Student: The target is an archaeal rhodanese domain-containing protein: MTKSFSDRVAEGKANHGTITPTELKEKIDADEAVTVVDVRDANALGEGIIPGAKNISLGTLFYKGDPQSAFHDKETFQSTDQSIVLTCAGGGQASIAASVLAEYGFTNVTILEGGTRGWSAEGLPTEDAE

The starting minibinder is: SSEEEESEEERRILERNLRQFRDFLDELREALAESGDPEEREELQSFIEAYESQFRLLIEEMRELFG

Modelled complex:
Amino acid sequence: MTKSFSDRVAEGKANHGTITPTELKEKIDADEAVTVVDVRDANALGEGIIPGAKNISLGTLFYKGDPQSAFHDKETFQSTDQSIVLTCAGGGQASIAASVLAEYGFTNVTILEGGTRGWSAEGLPTEDAE
Amino acid sequence: SSEEEESEEERRILERNLRQFRDFLDELREALAESGDPEEREELQSFIEAYESQFRLLIEEMRELFG
């Protein structure tokens, strides 16, 4: 039996730190160097994204997130030491994305607590992704 | 030659990326087969459909790069 999807989500949450929407908003307002990556599929972004976020679908992260890959996204993933905050709708996809990036050597990856849904629930602004 | 070694290394890395992506898709398919929760099943099916499309595009991009 391979590892279940739920097991992967739980492991991602257990192995990586989290950041609250308020903490992330404070970093963005302070112009701190943080890269927000929304790992939802592009067609799922109708409710919006966190301002300035990059949309990199979790499926494509297996090559776009790999610094050794010819198809590496060099503009989003500039250094394995960079601060990356991962989000999706509620946190499950982001937890898996954290594990993928850790395998590629990223050492400063955190997961947005409650996802973009939690961000919106606290009244924080989103922008259109389209 | 050194150029041939670099091209072969690029191909090996992309093949590894492809295998990792395929393995992830297989894990999602197994999770779907074992899931009894309607919301989880619907979510998994949506992910699988999207990621299969991306997987096929990756194969096409690799073929254009190395074909």

Where do they meet?

Tutor: Two binder helices cover a site that includes the target's hydrophobic F5, L58, F62, Y63, F71 and I96, along with its polar R8, D41, D66, S69 and Q93. All structures and outcomes here are computed by structure prediction, not measured.

Student: Binder N17 hydrogen-bonds to target D66, S69 and the F62 backbone, and lies against F62 and Y63. Binder F47 meets target F5 and Q93, and binder A50 meets target D41. Do N17→R, F47→L and A50→S strengthen binding?

Tutor: No, predicted binding gets much weaker, with no reliable pose. Arginine may be too long for asparagine's bonding network, but three changes share the blame.

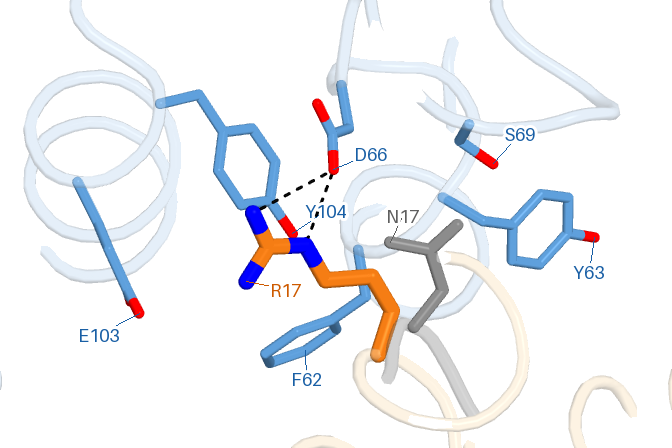
N17→R beside target F62, D66 and S69, with old side chains gray, new ones orange and target residues blue. Each close-up shows one of several predicted models, with close polar atoms joined by dashes; the discussion ignores those that don't recur across predictions.

Student: Binder Y51 rests on target L58 and G59 and hydrogen-bonds to Q93. Binder Q54 bonds to target D41 and S57, while binder E9 has no steady partner. Is E9→R, Y51→L and Q54→H better or worse?

Tutor: Worse; modelled binding drops sharply and placement is uncertain. Leucine lacks the hydroxyl, and histidine may not reproduce glutamine's bonds.

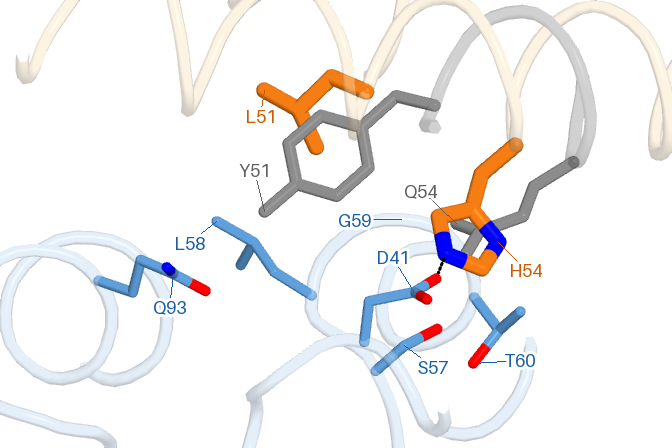
Q54→H and Y51→L near target D41, S57 and Q93.

Student: Binder L14 touches target A70 and F71, binder F24 sits against target L58, F62 and I96, and binder E34 grazes target M1. Are L14→N, F24→L and E34→L favourable?

Tutor: No, they are predicted to be strongly unfavourable, with no dependable pose. Shrinking two hydrophobic contacts, and making one polar, plausibly loosens the fit.

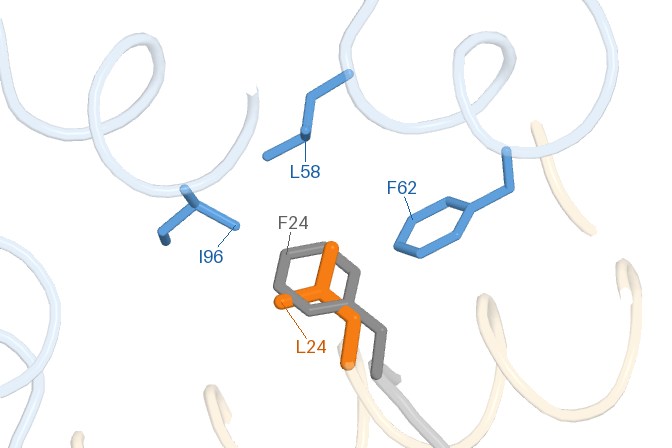
F24→L beside target L58, F62 and I96.

Student: Binder Q20 touches target F62 and hydrogen-bonds to Y104. What's the outcome of Q20→V with F24→I, at the hydrophobic patch?

Tutor: A large predicted reduction, with the pose unresolved. Valine cannot make that bond, and isoleucine probably covers less than the ring.

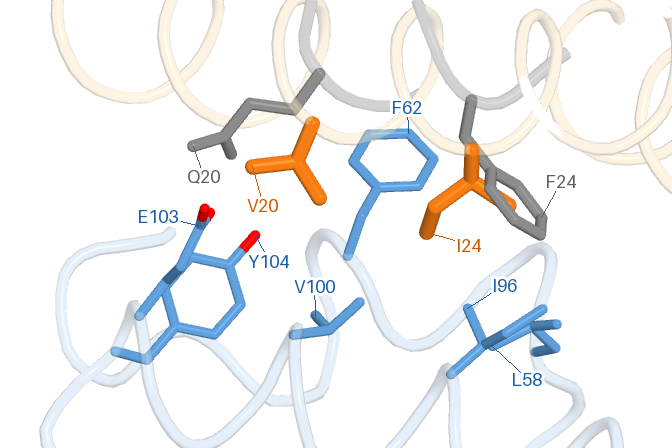
F24→I and Q20→V near target F62, I96 and Y104.

Student: How do N17→S and Y51→L look, at two of the binder's hydrogen-bonding positions?

Tutor: Poor; computed binding deteriorates badly and no clear pose emerges. Serine is polar, but probably too short to bridge asparagine's partners, and tyrosine's hydroxyl goes too.

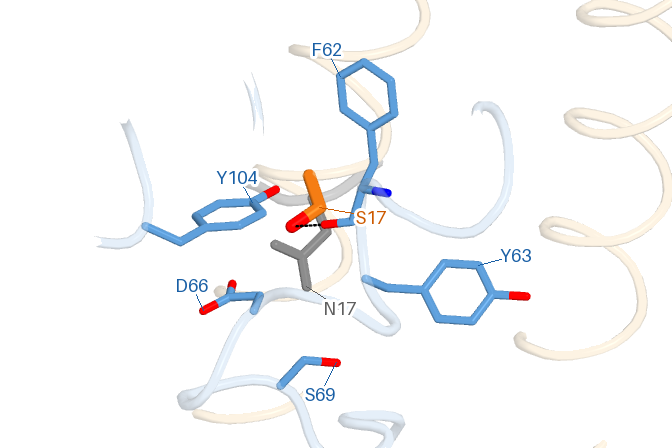
N17→S near target F62, D66 and S69.

Student: Binder L44, like F47, touches target F5. Do N17→I, L44→I and F47→S strengthen binding?

Tutor: No, predicted binding is far weaker, without a trustworthy pose. Likely costs include asparagine's hydrogen bonds and the aromatic cover over target F5.

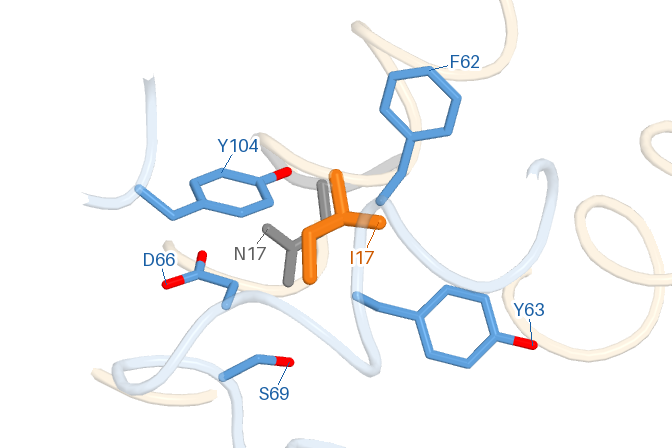
N17→I, laid onto the earlier design's pose, near target F62, D66 and S69.

Student: Binder F21 contacts target G59, F62 and Y63, binder A31 just brushes target F5, and binder A50 adjoins target D41. Is F21→L, A31→M and A50→S better or worse?

Tutor: Better; predicted binding improves, and this becomes the incumbent. Binder L21 keeps target G59 and F62, M31 reaches target K3, S4, F5 and R8, and S50 hydrogen-bonds to target D41. Binder Q54 also gains a bond to the target's G59 backbone. Added packing and bonding probably help, though no change is isolated.

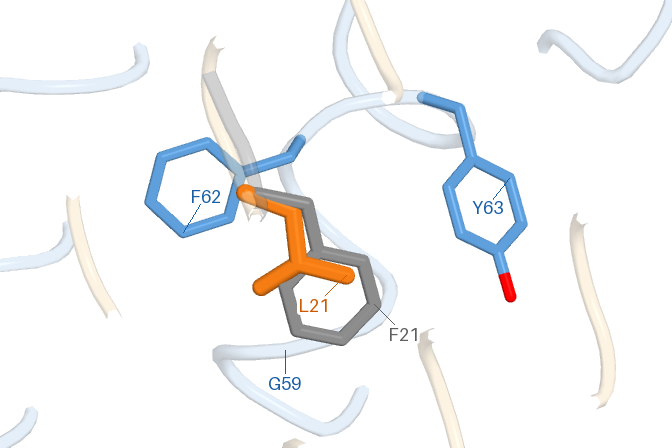
F21→L beside target G59, F62 and Y63.

Student: Binder L28 lies against target F5, and binder M62 skims target F71. Are L28→R and M62→H favourable?

Tutor: No, the prediction is strongly unfavourable and the pose indeterminate. Placing a charge in the hydrophobic cluster around target F5 is a plausible cause.

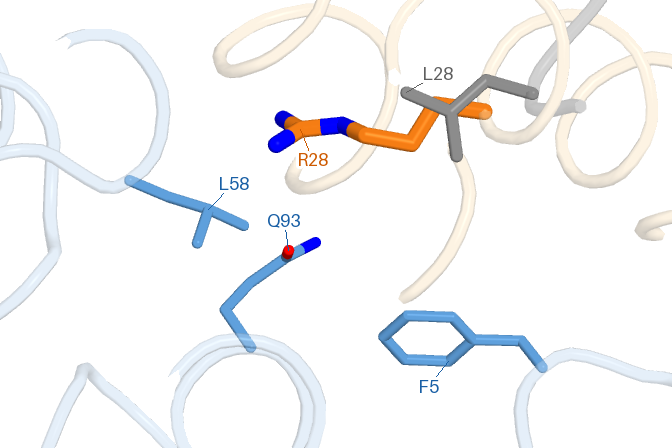
L28→R near target F5, L58 and Q93.

Student: Binder L58 touches target Y63 and F71, while binder L57 has no steady contact. What's the outcome of L57→A and L58→F, with N17→R in the hydrogen-bond network?

Tutor: A predicted reduction. Binder F58 keeps both partners. Binder R17 forms a salt bridge with target D66 but loses asparagine's hydrogen bonds, while binder R16 loses target D66 and Q68. The arginines may compete.

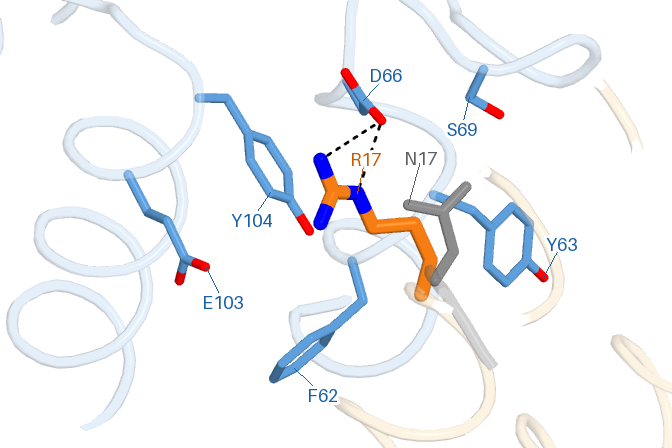
N17→R near target F62, D66 and Y104.

Student: Binder E27 forms a salt bridge with target R8. How does E27→I look with L44→N and F47→Y, both at target F5?

Tutor: Poor; modelled binding falls steeply, with no convincing pose. Losing the charge pair and adding polar groups around target F5 could both hurt.

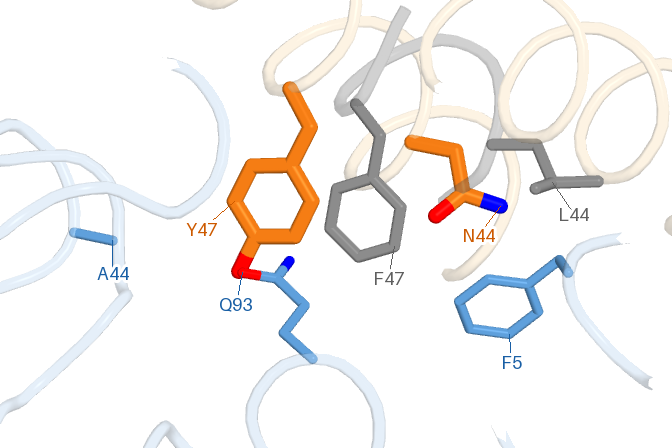
F47→Y and L44→N near target F5 and Q93.

Student: In the incumbent, E34 hydrogen-bonds to target T2, and binder E61 touches target F71. Do E34→D and E61→Q strengthen binding?

Tutor: No, predicted binding stays about the same, so the incumbent stands. Both contacts persist, as might be expected of such similar side chains.

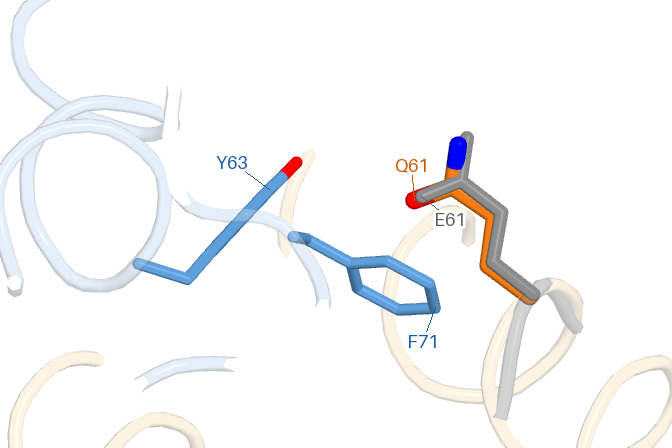
E61→Q near target Y63 and F71.

Student: Binder L58 meets target Y63 and F71, and binder E61 only F71. Is L58→F with E61→M better or worse?

Tutor: Better; modelled binding improves, making this the incumbent. Binder F58 and M61 each touch both target rings. Extra hydrophobic cover probably suits this aromatic patch, though the credit cannot be divided.

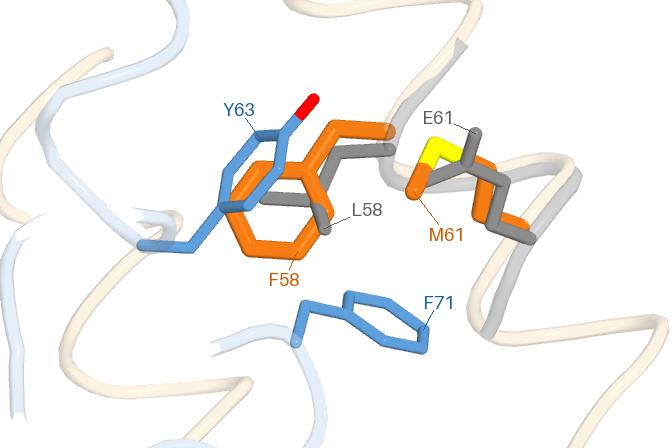
L58→F and E61→M beside target Y63 and F71.

Student: Binder E34 now only grazes target T2. Is E34→A favourable with N17→R and Y51→L, which replace the partners of target S69 and Q93?

Tutor: No, it is predicted to be unfavourable. Binder R17 again takes target D66 from R16. Binder L51 loses the bond to target Q93 and scarcely reaches L58 and G59. Binder F47 picks up target L58 and I96, apparently without compensating.

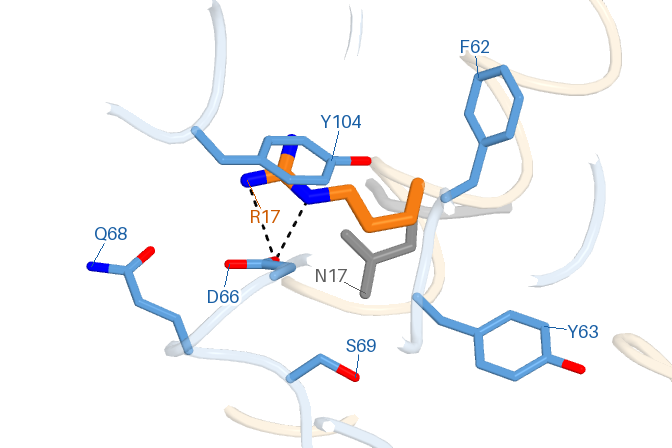
N17→R near target D66, Q68 and S69.

Student: Binder L14 now rests on target F71, and binder Q20 on target F62 and Y104. What's the outcome of L14→A, N17→R and Q20→M?

Tutor: A large predicted reduction. Binder A14 hardly reaches target F71, and binder M20 touches target F62, E103 and Y104 without glutamine's hydrogen bond. These losses probably compound the disruption from arginine.

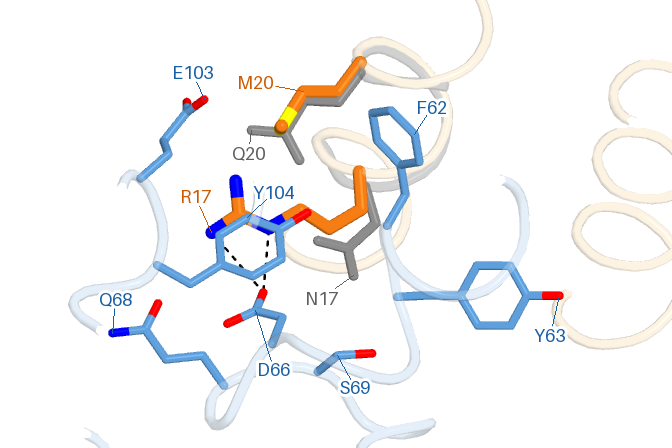
N17→R and Q20→M near target F62, D66 and Y104.

Student: Binder E10 touches target A70. How does E10→D look with F24→I and F47→L, the rings facing target F62 and F5?

Tutor: Poor; computed binding deteriorates greatly. Binder D10 and L47 keep their partners, but binder I24 holds only target F62, losing L58 and I96. Binder Y51 also loses its bond to target Q93. An underfilled hydrophobic patch is a likely explanation.

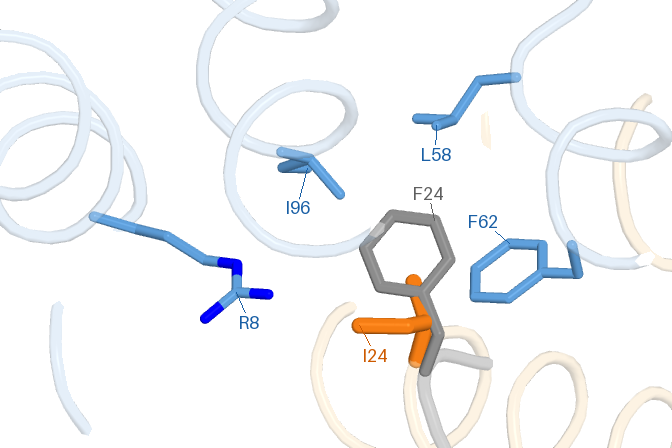
F24→I near target L58, F62 and I96.

Student: Binder E9 has no steady partner, while N17 still has its network. Do E9→R and N17→R strengthen binding?

Tutor: No, predicted binding gets weaker. Binder R9 only brushes target Q68, so suspicion falls on R17. Its salt bridge with target D66 again comes at the expense of asparagine's bonds and binder R16's contacts.

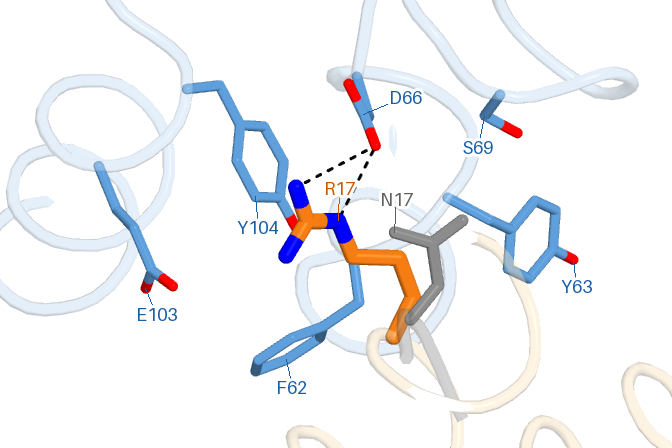
N17→R near target D66, S69 and Y104.

Student: Which design is best overall?

Tutor: The incumbent carrying F21→L, A31→M, A50→S, L58→F and E61→M. It is predicted to bind far better than the start, with a confidently modelled interface: SSEEEESEEERRILERNLRQLRDFLDELREMLAESGDPEEREELQSFIESYESQFRLFIEMMRELFG

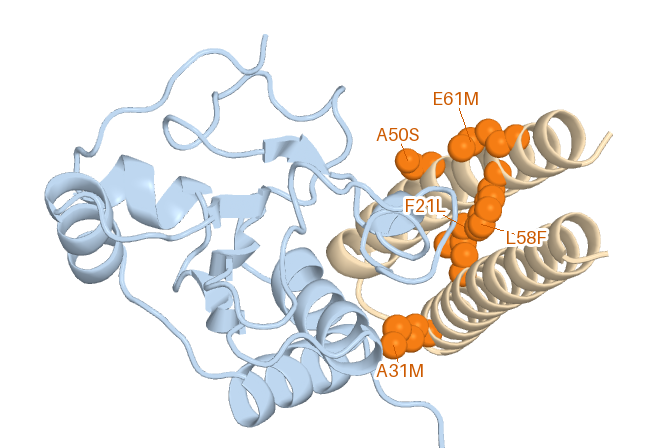
The final complex, with the target pale blue, the binder pale orange and changed side chains as orange spheres.

Student: What does this target want from a binder?

Tutor: The predictions favour a compact amide at binder 17 for target D66, S69 and the F62 backbone, with binder R16 beside it. They favour binder F24 spanning target L58, F62 and I96, and binder Q20, Y51 and Q54 keeping their hydrogen bonds. Binder E27 pairs with target R8, and binder S50 bonds to target D41.

The aromatic patches appear to want hydrophobic cover: binder L28, M31, L44 and F47 around target F5, binder L14, F58 and M61 around target F71, and binder L21 on target F62.

Changes came in groups, so individual roles remain inferences. The predictions argue against replacing binder N17, shrinking binder F24 or Y51, and putting polar or charged side chains into the cluster around target F5.